Designing a minibinder for the UPF0125 protein RICGR_0110

The target is RICGR_0110, a UPF0125 family protein from Gammaproteobacteria, and the sequence shown may be just one domain of it. The binder site is a largely nonpolar surface formed by strands, helices and loops.

Target sequence: MPFFQVDVVFADRSGEKIISILVPPNTCILAAIKLSGILLHFPQIHFKKNKVGIFGKLCTLDTPINAGDRIEIYQPLLIDPKKIRVNRAQKQKTSPYR

Starting minibinder, 89 residues: MSLEELIKTPEYKKAVAEASKEFLKKAKKAKSKEEIIELFYELMRELGLPGVREALEQNIRRIVSEVPLEKAGAALIDFLLTFLYGGEQ

The predicted pose of the binder on its target:
Amino acid sequence: MPFFQVDVVFADRSGEKIISILVPPNTCILAAIKLSGILLHFPQIHFKKNKVGIFGKLCTLDTPINAGDRIEIYQPLLIDPKKIRVNRAQKQKTSPYR
Amino acid sequence: MSLEELIKTPEYKKAVAEASKEFLKKAKKAKSKEEIIELFYELMRELGLPGVREALEQNIRRIVSEVPLEKAGAALIDFLLTFLYGGEQ
Repeated sequence: MPFFQVDVVFADRSGEKIISILVPPNTCILAAIKLSGILLHFPQIHFKKNKVGIFGKLCTLDTPINAGDRIEIYQPLLIDPKKIRVNRAQKQKTSPYR
Repeated sequence: MSLEELIKTPEYKKAVAEASKEFLKKAKKAKSKEEIIELFYELMRELGLPGVREALEQNIRRIVSEVPLEKAGAALIDFLLTFLYGGEQ
């Protein structure tokens, strides 16, 4: 299978960073983020605080990605009624407590 | 056997581990980030990944640029393992 291209995006107060990378088949969001080097550039990113998604839709870190996907790392939402609920993490691909 | 199937075999995983150790020994002696990058591409060729250098060269250079010289080898091994195994650690 050929490698395919995706974008990894994060914005902080200093600006937006977009990194285009090639990834092998069966790459998940977490692997793409690590392969981009964006975590080395923004060490403040922690997946306890920063949610991720594709084209504006929240995803789990183990979500498979496709060619042309825009993988987004979101700023923590300071006021989010859904984050007050304790079970937000249940949206992960593996959710053994649900 | 496809590359995807090959990388999952115990024999290939052992080869990755052994080659990575030799790469890290050489990277400790390297005097520049460029030298480490060339050693890393030799590692990828030894592991049967020739011809991906141009496709991944910008990402490899980006990763090395974000870390000190003495950490560049380890950062590239983390990149390799993520590339082959999708972030399993």

At the start, the binder's fourth helix lies against target Phe3, Ile19, Ile21, Leu22, Leu40 and His41, while its fifth meets target Phe3, Pro24, Ala31, Lys34 and Leu35. All structures and outcomes here are computed rather than measured, and real binding may differ. Each candidate makes substitutions in the running best, initially the starting binder.

What happens with aspartate in place of Phe79, tyrosine in place of Phe83 and arginine in place of Gln89?

Result: The calculation strongly disfavors this candidate and cannot place it reliably. Binder Phe79 originally rests on target Leu35, and binder Phe83 on target Phe3 and Pro24, while binder Gln89 has no stable contact. A charge beside leucine is plausibly costly, though no substitution is isolated.

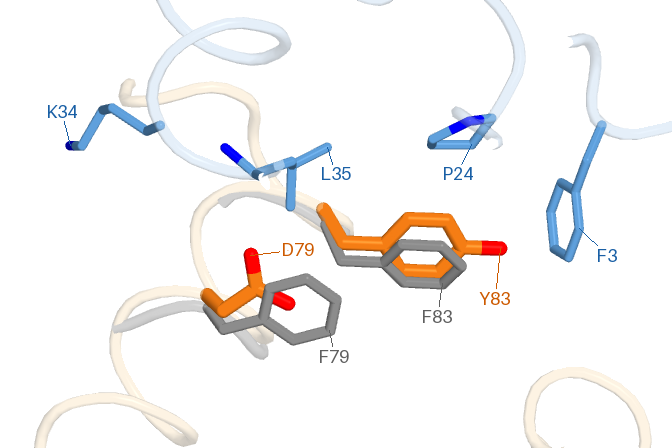
Tyrosine in place of Phe83 and aspartate in place of Phe79, overlaid on the earlier pose near target Phe3, Pro24, Lys34 and Leu35, with old side chains gray, new ones orange and target residues blue. Here and below, any dashes link polar atoms that lie close in one sampled model; the discussion ignores those that don't recur across predictions.

How does the binder fare with methionine in place of Val52, leucine in place of Asn59 and tryptophan in place of Phe83?

Result: It is strongly disfavored, and its position becomes uncertain. Leucine's side chain cannot reproduce the hydrogen bond from binder Asn59 to the target Leu35 backbone. The other substitutions both enlarge residues touching target Phe3, so crowding may contribute.

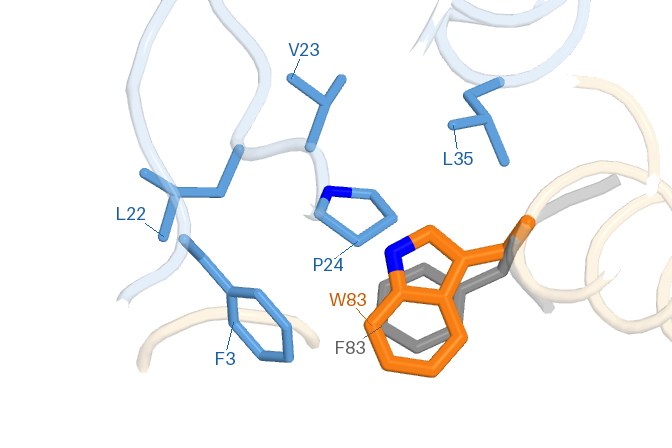
Tryptophan in place of Phe83, overlaid on the earlier pose near target Phe3, Leu22, Pro24 and Leu35.

What about leucine in place of Phe83?

Result: The calculation favors it, and it becomes the running best. This fifth-helix position keeps target Pro24 and exchanges target Phe3 for Leu35. Elsewhere, binder Ala55 reaches target Phe3, binder Leu56 reaches target Leu22, and binder Asn59 hydrogen-bonds to the target Leu22 backbone. The smaller side chain may let the fourth helix settle closer.

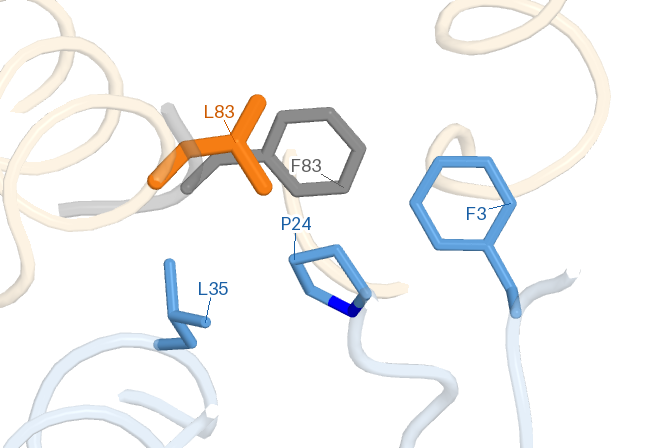
Leucine in place of Phe83, with target Phe3, Pro24 and Leu35.

What follows from histidine in place of Glu4 and asparagine in place of Asp78?

Result: The pair is disfavored. Binder Glu4 hydrogen-bonds to target Asn26, which histidine only grazes, and binder position 78 loses its faint contact with target Lys34. Either weakened polar contact could be responsible.

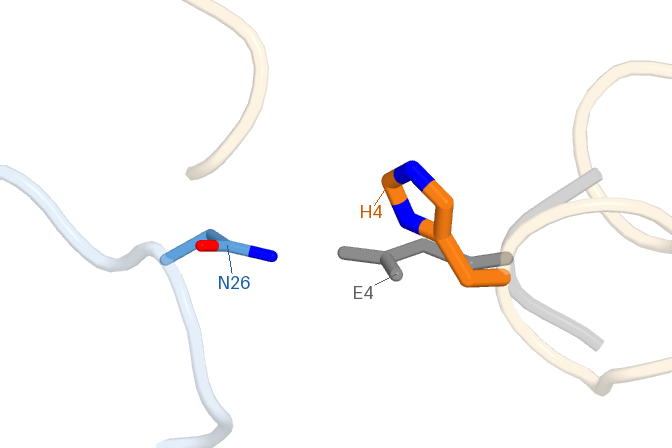
Histidine in place of Glu4, with target Asn26.

What does phenylalanine in place of Val52 do?

Result: The calculation is indifferent, so valine stays. The ring lies against target Met1 and Phe3, where valine only brushes the latter, but binder Asn59 loses its hydrogen bond to the target Leu22 backbone. Gain and loss may cancel.

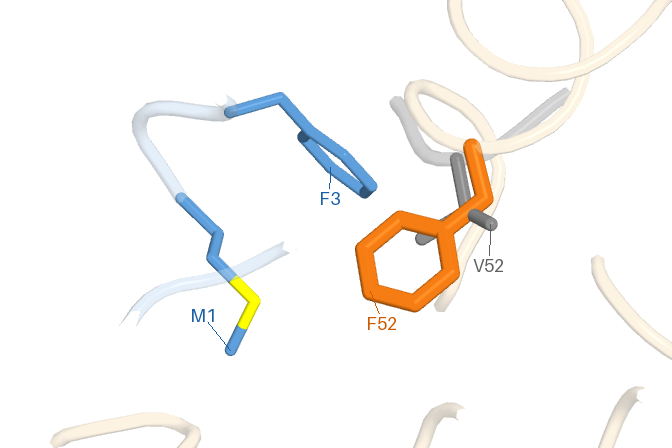
Phenylalanine in place of Val52, with target Met1 and Phe3.

How do valine in place of Leu56, methionine in place of Val67 and valine in place of Thr82 fare?

Result: Together they are strongly disfavored, with no dependable predicted complex. Beforehand, binder Leu56 meets target Phe3 and Leu22, binder Val67 meets target Leu40, and binder Thr82 meets target Ala31, Lys34 and Leu35. All the replacements are nonpolar, so altered shape is a plausible cause, but it cannot be traced to one position.

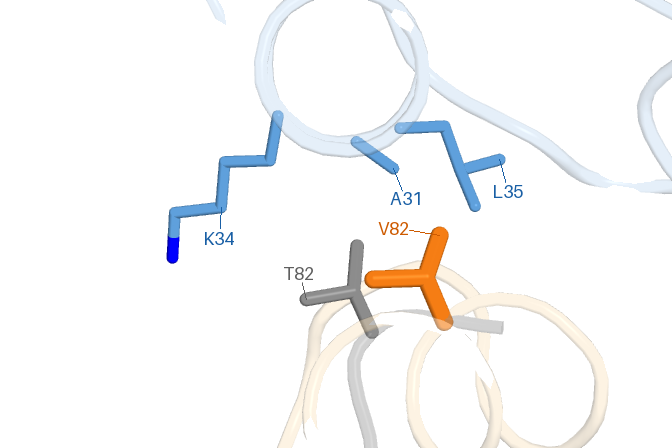
Valine in place of Thr82, with target Ala31, Lys34 and Leu35.

What happens with valine in place of Ala55, glutamine in place of Arg62 and asparagine in place of Ile63?

Result: The calculation strongly disfavors these fourth-helix substitutions. Valine adds contact with target Leu22, and glutamine retains target Ile19. Asparagine trades packing against target Leu40 for a hydrogen bond to the target Leu35 backbone, while binder Glu66 loses its hydrogen bond to target His41. These neighboring losses may outweigh the gains.

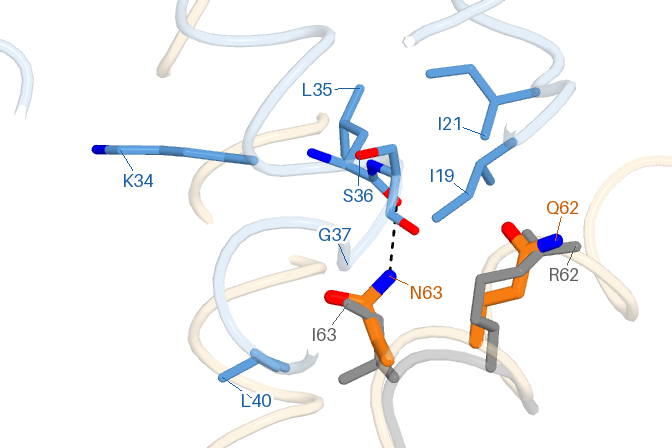
Asparagine in place of Ile63 and glutamine in place of Arg62, with target Ile19, Ile21, Leu35 and Leu40.

What about lysine in place of Ala15 and glutamine in place of Ala55?

Result: This candidate is favored, and both substitutions enter the running best. The longer glutamine spans target Phe3 and Leu22, whereas alanine reaches only the former, and binder Leu83 also picks up target Phe3. Binder position 15 makes no lasting contact either way, so glutamine is the likelier contributor, though it is not tested alone.

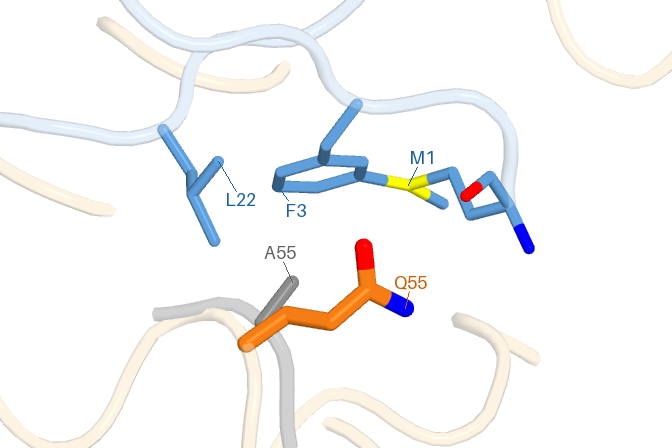
Glutamine in place of Ala55, with the old binder overlaid on the new pose near target Met1, Phe3 and Leu22.

What comes of tryptophan in place of Gln55, tryptophan in place of Asn59 and leucine in place of Val67?

Result: The set is strongly disfavored and cannot be positioned with confidence. The outgoing glutamine touches target Phe3 and Leu22, the asparagine target Ile21, and the valine target Leu40. Two bulky tryptophans a helical turn apart may not fit against the target strand.

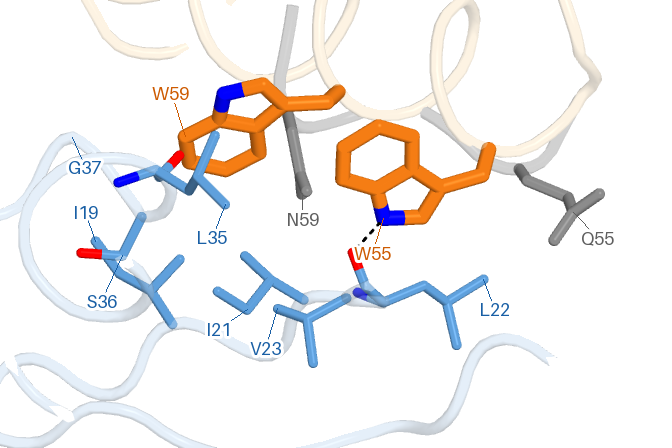
Tryptophans in place of Gln55 and Asn59, with target Ile19, Ile21, Leu22 and Leu35.

What does lysine in place of Leu6 do?

Result: It is neither favored nor disfavored, and leucine stays. Neither side chain engages the target consistently from this first-helix position.

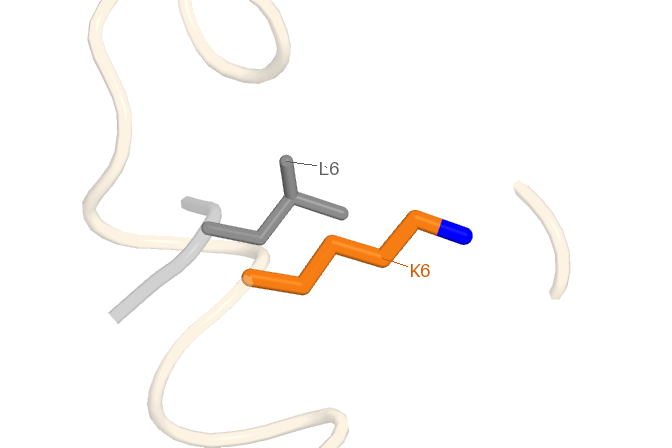
Lysine in place of Leu6, with no target residue near enough to show.

How about aspartate in place of Glu4 and valine in place of Pro50?

Result: The calculation disfavors them. The shorter aspartate loses the hydrogen bond to target Asn26 and merely skims target Met1. Binder position 50 has no stable contact before or after, although removing proline could loosen its loop.

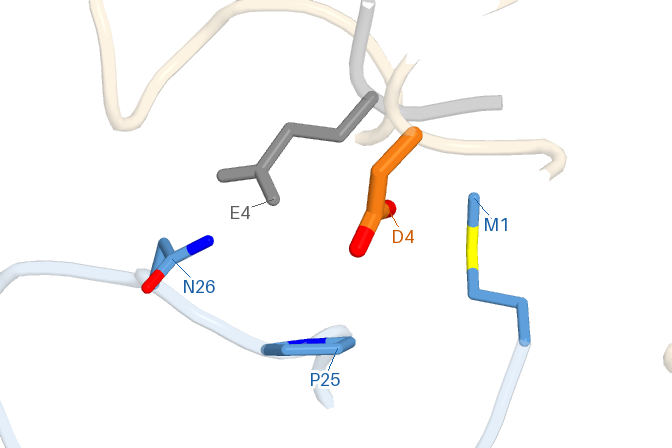
Aspartate in place of Glu4, with target Met1, Pro25 and Asn26.

What follows from valine in place of Gln55, asparagine in place of Ser65 and glutamate in place of Gly87?

Result: This combination is disfavored. Valine retains target Phe3 and Leu22, asparagine makes no regular contact, and glutamate grazes target Cys28 but loses glycine's faint touch on target Ala31. A salt bridge between binder Asp78 and target Lys34 disappears, but the contacts single out no cause.

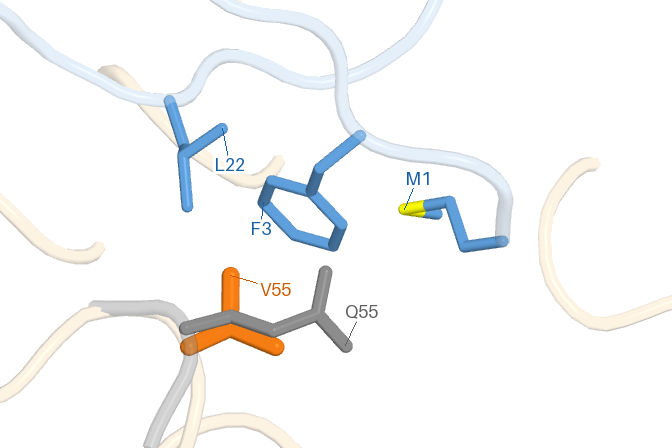
Valine in place of Gln55, with target Met1, Phe3 and Leu22.

What happens with glutamine in place of Thr82?

Result: This lone substitution is strongly disfavored, leaving no reliable placement. Threonine nestles among target Ala31, Lys34 and Leu35, where a longer polar side chain probably lacks room.

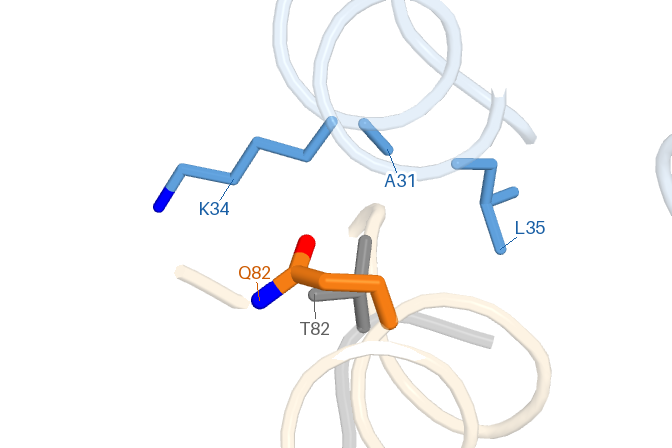
Glutamine in place of Thr82, with target Ala31, Lys34 and Leu35.

How does serine in place of Glu70 fare?

Result: The calculation shows no real preference, and glutamate stays. This fifth-helix position has no persistent target contact with either residue.

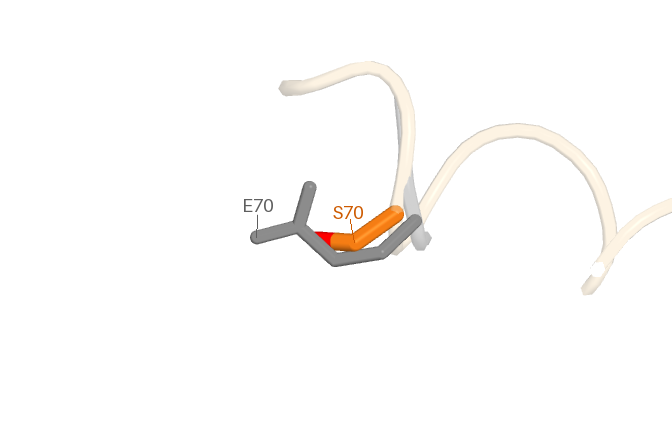
Serine in place of Glu70, with no target residue near enough to show.

What comes of lysine in place of Ile7, glutamine in place of Asn59 and valine in place of Thr82?

Result: The calculation favors the set, which becomes the running best. Glutamine keeps target Ile21 and adds a hydrogen bond to the target Leu22 backbone, perhaps through its extra reach. Valine, shaped like threonine but nonpolar, keeps target Ala31, Lys34 and Leu35. Binder position 7 remains without stable contact, and binder Asp78 loses its salt bridge to target Lys34. No single substitution can take the credit.

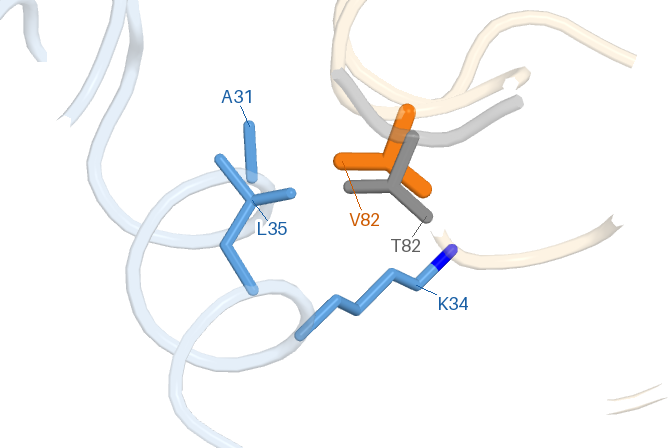
Valine in place of Thr82, with target Ala31, Lys34 and Leu35.

What does phenylalanine in place of Leu83 do?

Result: It is disfavored, so leucine stays. The ring keeps target Pro24 and Leu35 and adds target Phe3, so the contacts do not explain the outcome. Leucine may simply fit better, consistent with the earlier opposite substitution.

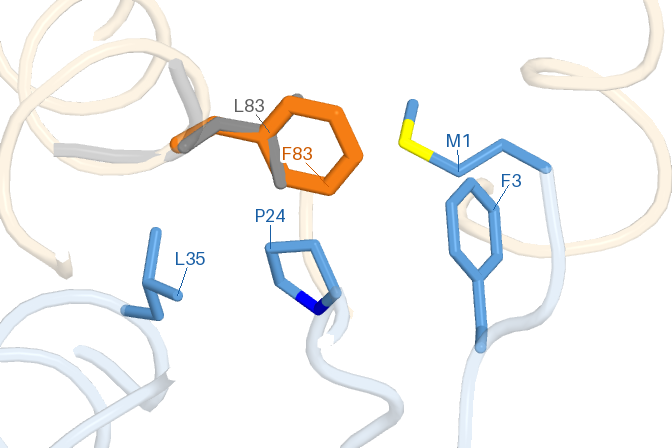
Phenylalanine in place of Leu83, with target Met1, Phe3, Pro24 and Leu35.

The overall best binder carries the new residues Lys7, Lys15, Gln55, Gln59, Val82 and Leu83. The calculation strongly favors it over the start and predicts its interface with confidence.

Final sequence: MSLEELKKTPEYKKKVAEASKEFLKKAKKAKSKEEIIELFYELMRELGLPGVREQLEQQIRRIVSEVPLEKAGAALIDFLLVLLYGGEQ

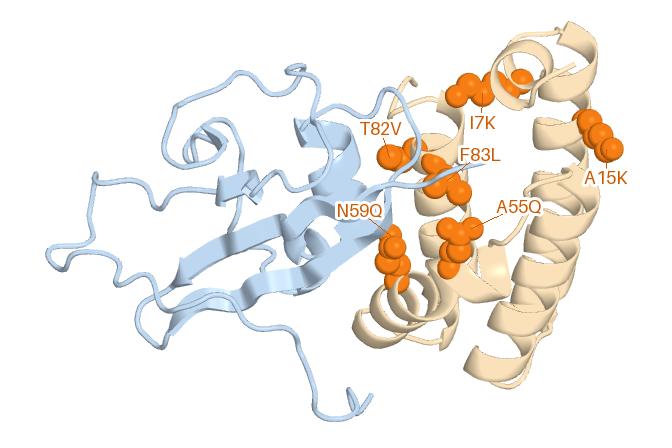
The final complex, with the target pale blue, the binder pale orange and side chains that differ from the start as orange spheres.

Against this target, the predictions favor an interface carried by the binder's fourth and fifth helices. On the fifth they favor nonpolar side chains: Phe79 against target Leu35, compact Val82 among target Ala31, Lys34 and Leu35, and leucine over phenylalanine at position 83 beside target Pro24. That leucine is the best-isolated preference.

On the fourth helix, the favored design sets binder Gln55 and Leu56 against target Phe3, with the amide of binder Gln59 bonding to the target Leu22 backbone. The long binder Arg62 lies on target Ile19, nonpolar binder Ile63 and loop residue Val67 cover target Leu40, and binder Glu66 hydrogen-bonds to target His41.

The predictions disfavor glutamine at binder position 82. Less certainly, since these come in combinations, they disfavor aspartate at 79, asparagine at 63, tryptophan at 55, leucine or tryptophan at 59, larger aromatics at 83, and histidine or aspartate at 4. Extra contact alone does not ensure stronger predicted binding.